Substitutions in a nanobody designed against an Oceanospirillum histidine kinase

Target, an Oceanospirillum histidine kinase or possibly one domain of it: MEPIFVPDSEQVRRWLNEGSTTNFVCEHCDGLHLTDLQQLDGVLDSRIFVESDHLYITSELEIRPTALLPMTIELSRMNVAFPHIKLFLEVTDESLPKLIIMDTLHTRAGVSFSQFRHFLLTTMETTRQLVTDCQEMGILTYPDQGESEEDDESESVSLH

Starting nanobody (VHH): EVQLVESGGGVVQPGRSLRLSCAASGFTLKKAALHWVRQAPGKGLEWIGNIIGWAIINYNPSLKSLVTISRDDSTNTLYLQMNSLRAEDTAIYYCAKAKYFDDDYDDIDALEYWGKGTLVTVSS

Computed backbone of the complex, before any changes:
Amino acid sequence: MEPIFVPDSEQVRRWLNEGSTTNFVCEHCDGLHLTDLQQLDGVLDSRIFVESDHLYITSELEIRPTALLPMTIELSRMNVAFPHIKLFLEVTDESLPKLIIMDTLHTRAGVSFSQFRHFLLTTMETTRQLVTDCQEMGILTYPDQGESEEDDESESVSLH
Amino acid sequence: EVQLVESGGGVVQPGRSLRLSCAASGFTLKKAALHWVRQAPGKGLEWIGNIIGWAIINYNPSLKSLVTISRDDSTNTLYLQMNSLRAEDTAIYYCAKAKYFDDDYDDIDALEYWGKGTLVTVSS
């Protein structure tokens, strides 16, 4: 029988490396970054956070402010369509709105590598599909393609 | 590539009902914002209404009692049901896709992809 743990961050990172899931840490932030999700167009951030009795994966997508109201209405159906994940909006005064894609694994009873791996891959695949859906809906902020003149414009061309 | 094809137009007597279709390809209707717009002879474009995502439907208040927008996700087809047709309903009817999934409900200038239109003539 495969060993069961209540994993800490170090164990989760060992499991990511054992499964060849590219990850990194940064000097001034919490959690373990998931490289493959962060490389997707429209994803600001994707991390695993490890707590004492659960771990969770979050991916953050920056959305156009004019999409906020339609997405508020749409999210309930999207959450029903993807029942293992949680979708919600984060609105602050300091930044553009974010759509948060979150999935949680409860760990207090112990989990094996295989259970963690299954959770990780399932969450990543669902996240990829949701990012694709959001790209198709046109709700994500991108640098404008744009005018006939294309300079070295900063990428985060947001609410203008 | 995005493609929109309207059908179901024709000559119809006043007081009758008519259902227009818009077959969509290159995208999934429920991930998009779709609009019905019409243009009567010698007139400008008039926004009829839209369907956004799964559940959001908005109507031009002046037409709300006369029209119903719906879709069939299995055929990726948008519909416009029109009731109690009048001579002033004679127009070319277009379906159009917005570039963005956003709250500019009646902004015709934000519509990026248009069908060719289908002519409805209400005539006795």

The target site comprised a largely helical stretch from Arg64 to Met78 and a helix end and loop from Asp133 to Ile139. All structures and changes in binding described here were computed, and none was measured. Numbering is sequential along each chain and follows no antibody scheme. Each round was made from, and compared with, the best design so far, called the template. The starting nanobody could not be placed reliably on the target.

In round 1, the CDR3 substitutions Y100D and D103Q were predicted to impair binding. They removed an aromatic ring and relocated a negative charge, but the variant also lacked a reliable pose, so contacts offered no explanation.

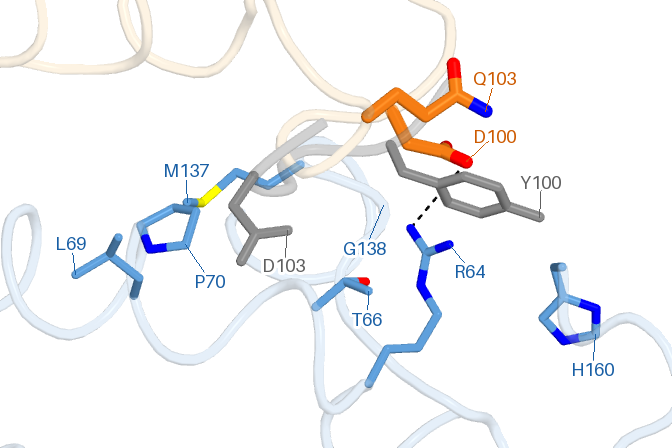
Y100D and D103Q, with old side chains in gray, new ones in orange, and target residues including Arg64, Thr66 and Gly138 in blue. These views use one predicted model apiece and draw its polar contacts as dashes; the text follows the consensus of the predictions, so the two can differ.

Round 2 combined K31L in CDR1 with A55S in CDR2, and predicted binding was stronger. A defined pose emerged, with binder Leu31 against target Asp133, Glu136 and Met137, and binder Ser55 hydrogen-bonded to target Glu74. Leucine plausibly suited the methionine and the nonpolar stems of the acidic side chains. Both substitutions entered the template.

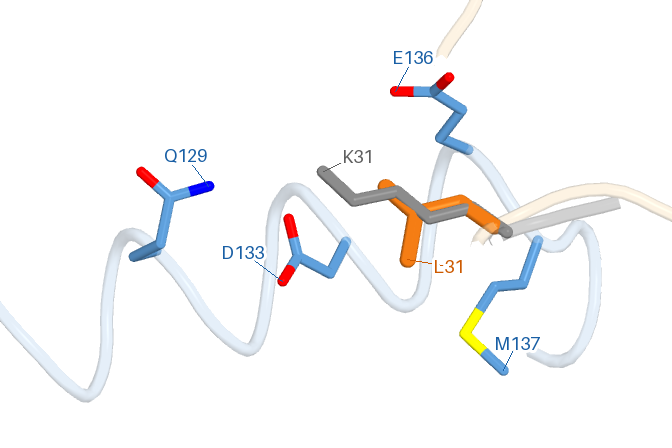
K31L beside target Gln129, Asp133, Glu136 and Met137.

In round 3, T28R in CDR1 left predicted binding essentially unchanged. The arginine kept threonine's backbone hydrogen bond to target Glu136 and, in a shifted pose, added salt bridges to Asp133 and Glu136. The cost of desolvating those charges may have offset the gain. The template kept Thr28.

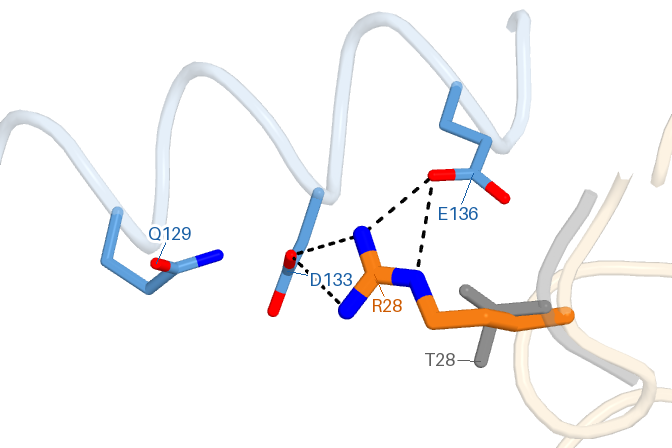
T28R with target Gln129, Asp133 and Glu136.

L31H, in round 4, was disfavored by the calculation. Leucine's packing around target Met137 gave way to an uncertain pose, suggesting that a polar ring fitted this patch less well.

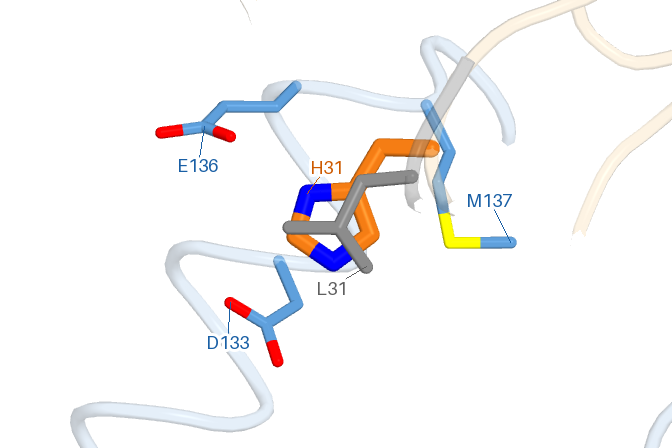
L31H near target Asp133, Glu136 and Met137.

Round 5 tested L31K, and the predicted effect was negative. The pose again became unreliable. Because binder Ser55 remained, this reversal showed that Leu31 contributed in its own right, probably through hydrophobic packing that lysine could not match despite the nearby target acids.

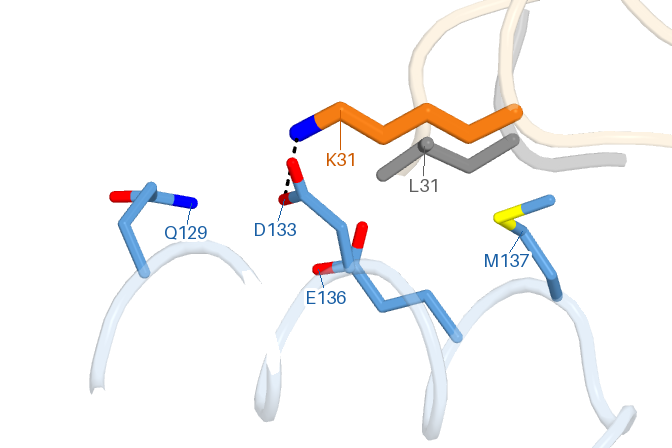
L31K alongside target Gln129, Asp133, Glu136 and Met137.

In round 6, F101I in CDR3 was predicted to improve binding. Isoleucine preserved the packing on target Met137 and Ile139 and the main-chain hydrogen bond with Met137. As the pose shifted, it added contact with target Pro70 and a backbone hydrogen bond to Arg64, while binder Asp102 reached target Thr66. The smaller side chain may have let this loop settle differently, and it was carried forward.

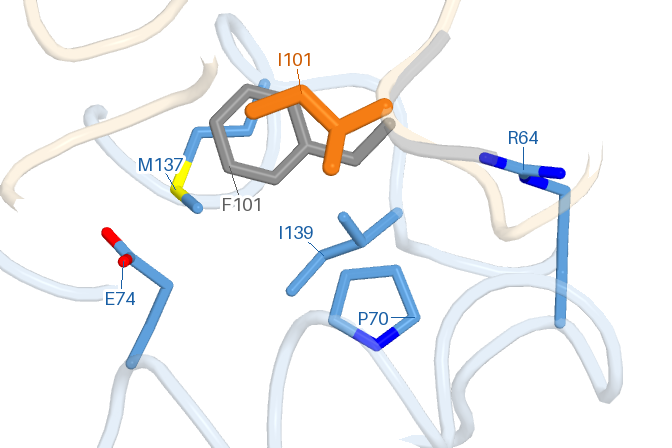
F101I among target Arg64, Pro70, Glu74, Met137 and Ile139.

The round 7 variant, carrying W54S, S55T, D103Y and Y105S, was expected to be a much weaker binder. In the template, Trp54 and Ser55 had hydrogen-bonded to target Glu74, binder Asp103 had lain against target Thr66, Leu69 and Pro70, and binder Tyr105 had made no lasting contact. With no dependable pose for the variant, the loss could not be assigned to one substitution.

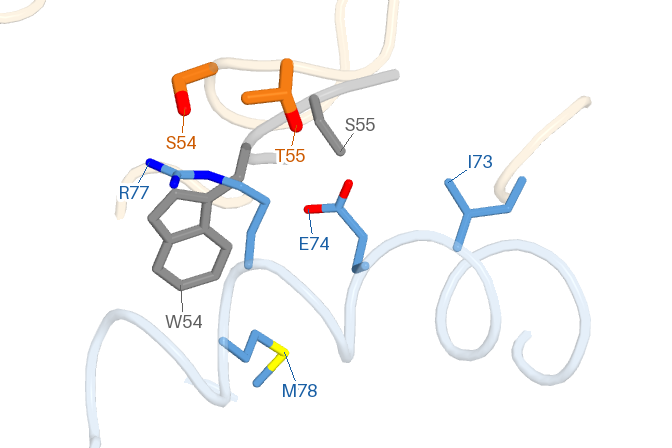
W54S and S55T, laid onto the earlier design's pose, with target Ile73, Glu74, Arg77 and Met78.

Round 8 paired G53D with Y100F, and predicted binding was far weaker. Binder Gly53 had grazed target Glu74, and binder Tyr100 had rested on target Arg64 and Gly138. An aspartate near Glu74 might be repelled, but the variant could not be placed well enough to tell.

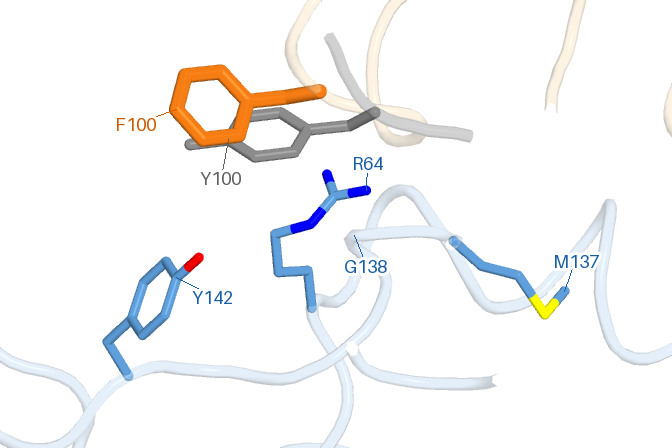
Y100F, superimposed on the earlier design's pose, near target Arg64, Met137, Gly138 and Tyr142.

In round 9, W54S and I56W in CDR2 were favored by the calculation. Binder Trp54 had leaned on target Arg77 and Met78; serine kept its backbone bond to target Glu74 and added hydrogen bonds to Glu74 and Arg77. Binder Trp56 covered target Leu69, Pro70 and Ile73, whereas isoleucine had met Pro70, Ile73 and Glu74. Matching a hydroxyl to charged residues and a broad ring to nonpolar ones apparently outweighed the loss of binder Ser55's hydrogen bonds and of Asp103's contact with target Pro70. This variant became the template.

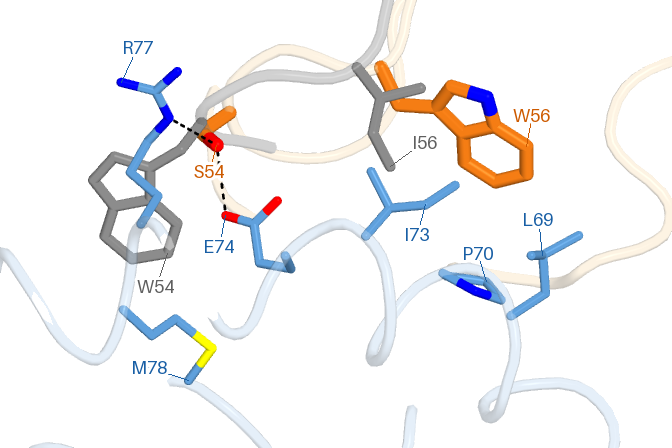
W54S and I56W with target Leu69, Pro70, Ile73, Glu74, Arg77 and Met78.

Round 10 introduced L31K, S54W, S55D and W56I, with a strongly negative predicted effect. No clear pose remained. The set undid the favored choices at binder positions 31, 54 and 56 and put an acid near target Glu74, any of which could have contributed.

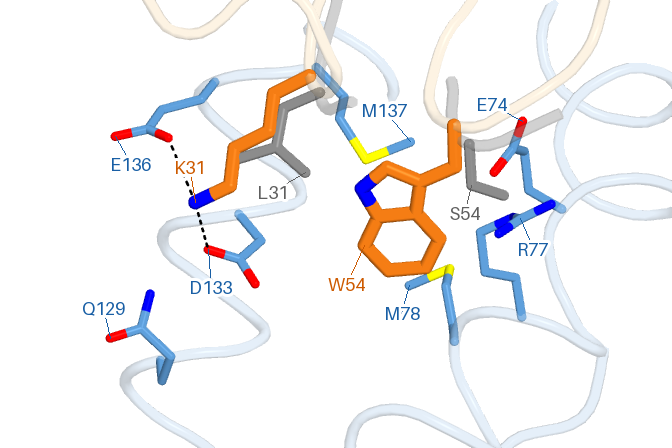
L31K and S54W with target residues including Glu74, Arg77, Asp133 and Met137.

In round 11, G53S, Y100F, D102Q and D103S were predicted to impair binding greatly. Both binder aspartates had touched target Thr66, and Tyr100 had met target Arg64 and Gly138. Disturbing these contacts or losing glycine's flexibility may have mattered, but the new pose was too uncertain to say.

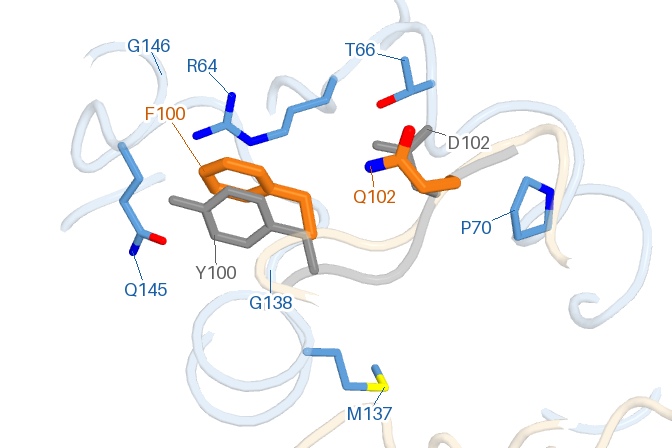
Y100F and D102Q near target residues including Arg64, Thr66, Pro70 and Gly138.

Y100N and I101V, in round 12, were strongly disfavored by the calculation. Both shortened binder side chains that had lain against the target, at Arg64 and Gly138 and at Pro70, Met137 and Ile139, respectively. Reduced packing was a possible cause, although no reliable pose was available to support it.

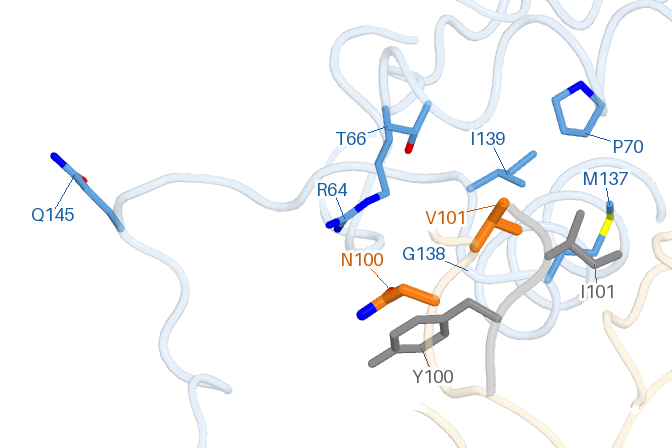
I101V and Y100N with target residues including Arg64, Pro70, Met137 and Ile139.

Round 13 made the CDR3 substitution D104Y, and predicted binding was weaker. Unlike the aspartate, which had no persistent contact, tyrosine reached target Leu69 and Pro70. However, the pose moved, and binder Lys30 came against the like-charged target Arg77. Binder Asp102 gained a hydrogen bond to target Thr66, but binder Ser54, Ile101 and Asp103 lost theirs to target Arg77, Arg64 and Thr66, respectively. These costs probably exceeded the gains.

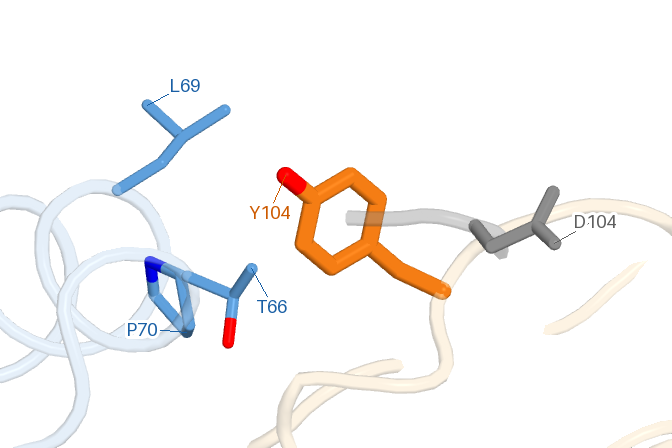
D104Y, with the old binder laid onto the new pose, beside target Thr66, Leu69 and Pro70.

With L29I, L31Y, W56L and I101F, the round 14 variant was expected to be a far weaker binder. Binder position 29 stayed out of steady contact, and Phe101 added packing on target Met71 and Glu74 while losing the bond to Arg64. Binder Tyr31 retained only target Met137, binder Thr28 lost its hydrogen bonds to target Glu136, and binder Leu56 fell short of target Leu69. The CDR1 and CDR2 losses may have dominated.

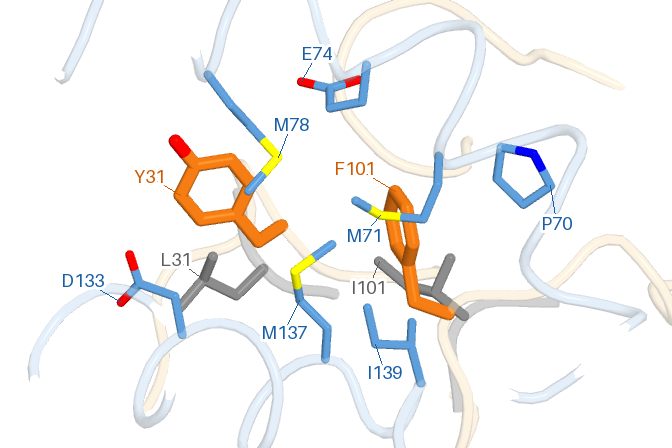
I101F and L31Y with target residues including Pro70, Met71, Asp133 and Met137.

In round 15, W56I and I101F had a large negative predicted effect. The pose shifted, and binder Phe101 kept the same partners as isoleucine, while Ile56 lacked tryptophan's contact with target Leu69. This suggested a role for the large ring at position 56, although the substitutions were not separated.

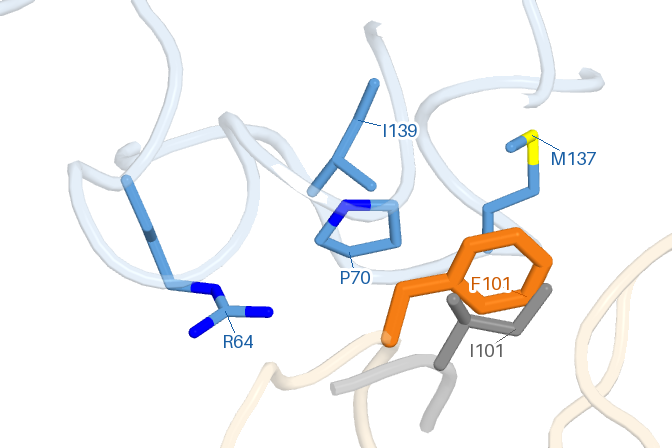
I101F among target Arg64, Pro70, Met137 and Ile139.

Round 16 combined K30S, Y100N, I101F and D104Y, and was predicted to improve binding. In a shifted pose, binder Asn100 kept tyrosine's partners, Phe101 added target Met71 and Glu74 but lost the bond to Arg64, and binder Tyr104 reached target Leu69 and Pro70. Binder Asp102 gained a hydrogen bond to target Thr66 and packing on Ala67, while binder Asp103 left Thr66 and binder Thr28 lost a hydrogen bond to target Glu136. Binder Ser30, like the lysine, only brushed target Glu74, but it may have avoided the repulsion seen in round 13. No substitution could be credited alone, and all four entered the template.

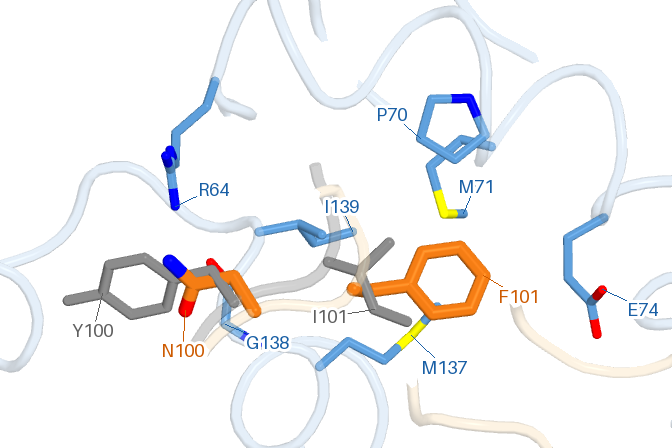
I101F and Y100N with target residues including Arg64, Pro70, Met71, Glu74 and Met137.

In round 17, A32S in CDR1 made no appreciable difference to predicted binding. Neither side chain contacted the target consistently, although binder Thr28 regained a hydrogen bond to target Glu136. The template kept Ala32.

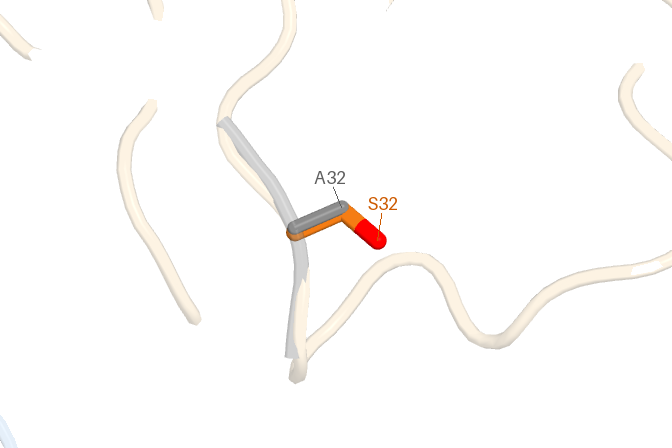
A32S, with the old binder laid onto the new pose and no target residue near enough to be drawn.

The best design was that of round 16, which differed from the start by K30S, K31L, W54S, A55S, I56W, Y100N and D104Y. Its predicted binding was far stronger than that of the starting nanobody, and its interface was modelled with moderate confidence.

Final nanobody: EVQLVESGGGVVQPGRSLRLSCAASGFTLSLAALHWVRQAPGKGLEWIGNIIGSSWINYNPSLKSLVTISRDDSTNTLYLQMNSLRAEDTAIYYCAKAKNFDDYYDDIDALEYWGKGTLVTVSS

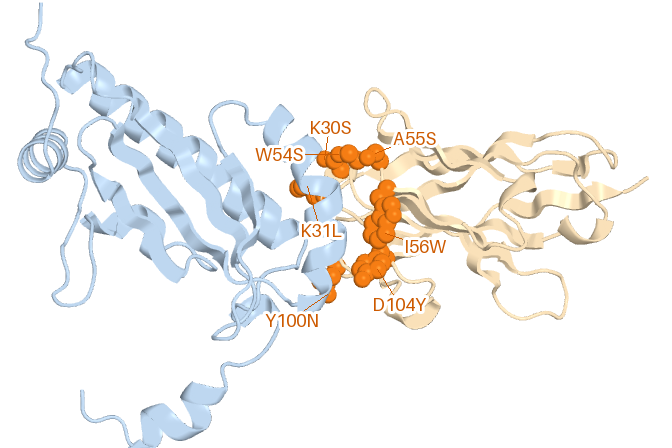
The whole final complex, with the target in pale blue, the binder in pale orange and side chains that differ from the start as orange spheres.

Overall, the predictions favored hydrophobic packing bordered by hydrogen bonds. The packing came from binder Leu31 near target Met137, a large aromatic at binder position 56 over target Leu69, Pro70 and Ile73, and isoleucine or phenylalanine, depending on context, at binder position 101 against target Pro70, Met137 and Ile139. Small polar binder residues supplied the border: Thr28 at target Glu136, Ser54 at target Glu74, and Asp102, which in the final model bonded to target Thr66 and formed a salt bridge with Arg64. Binder Asn100 and Tyr104 were favored only together with Ser30 and Phe101. The predictions disfavored histidine or lysine at position 31, Tyr104 introduced alone, and every combination that shrank Trp56 or replaced binder Gly53 or Asp103.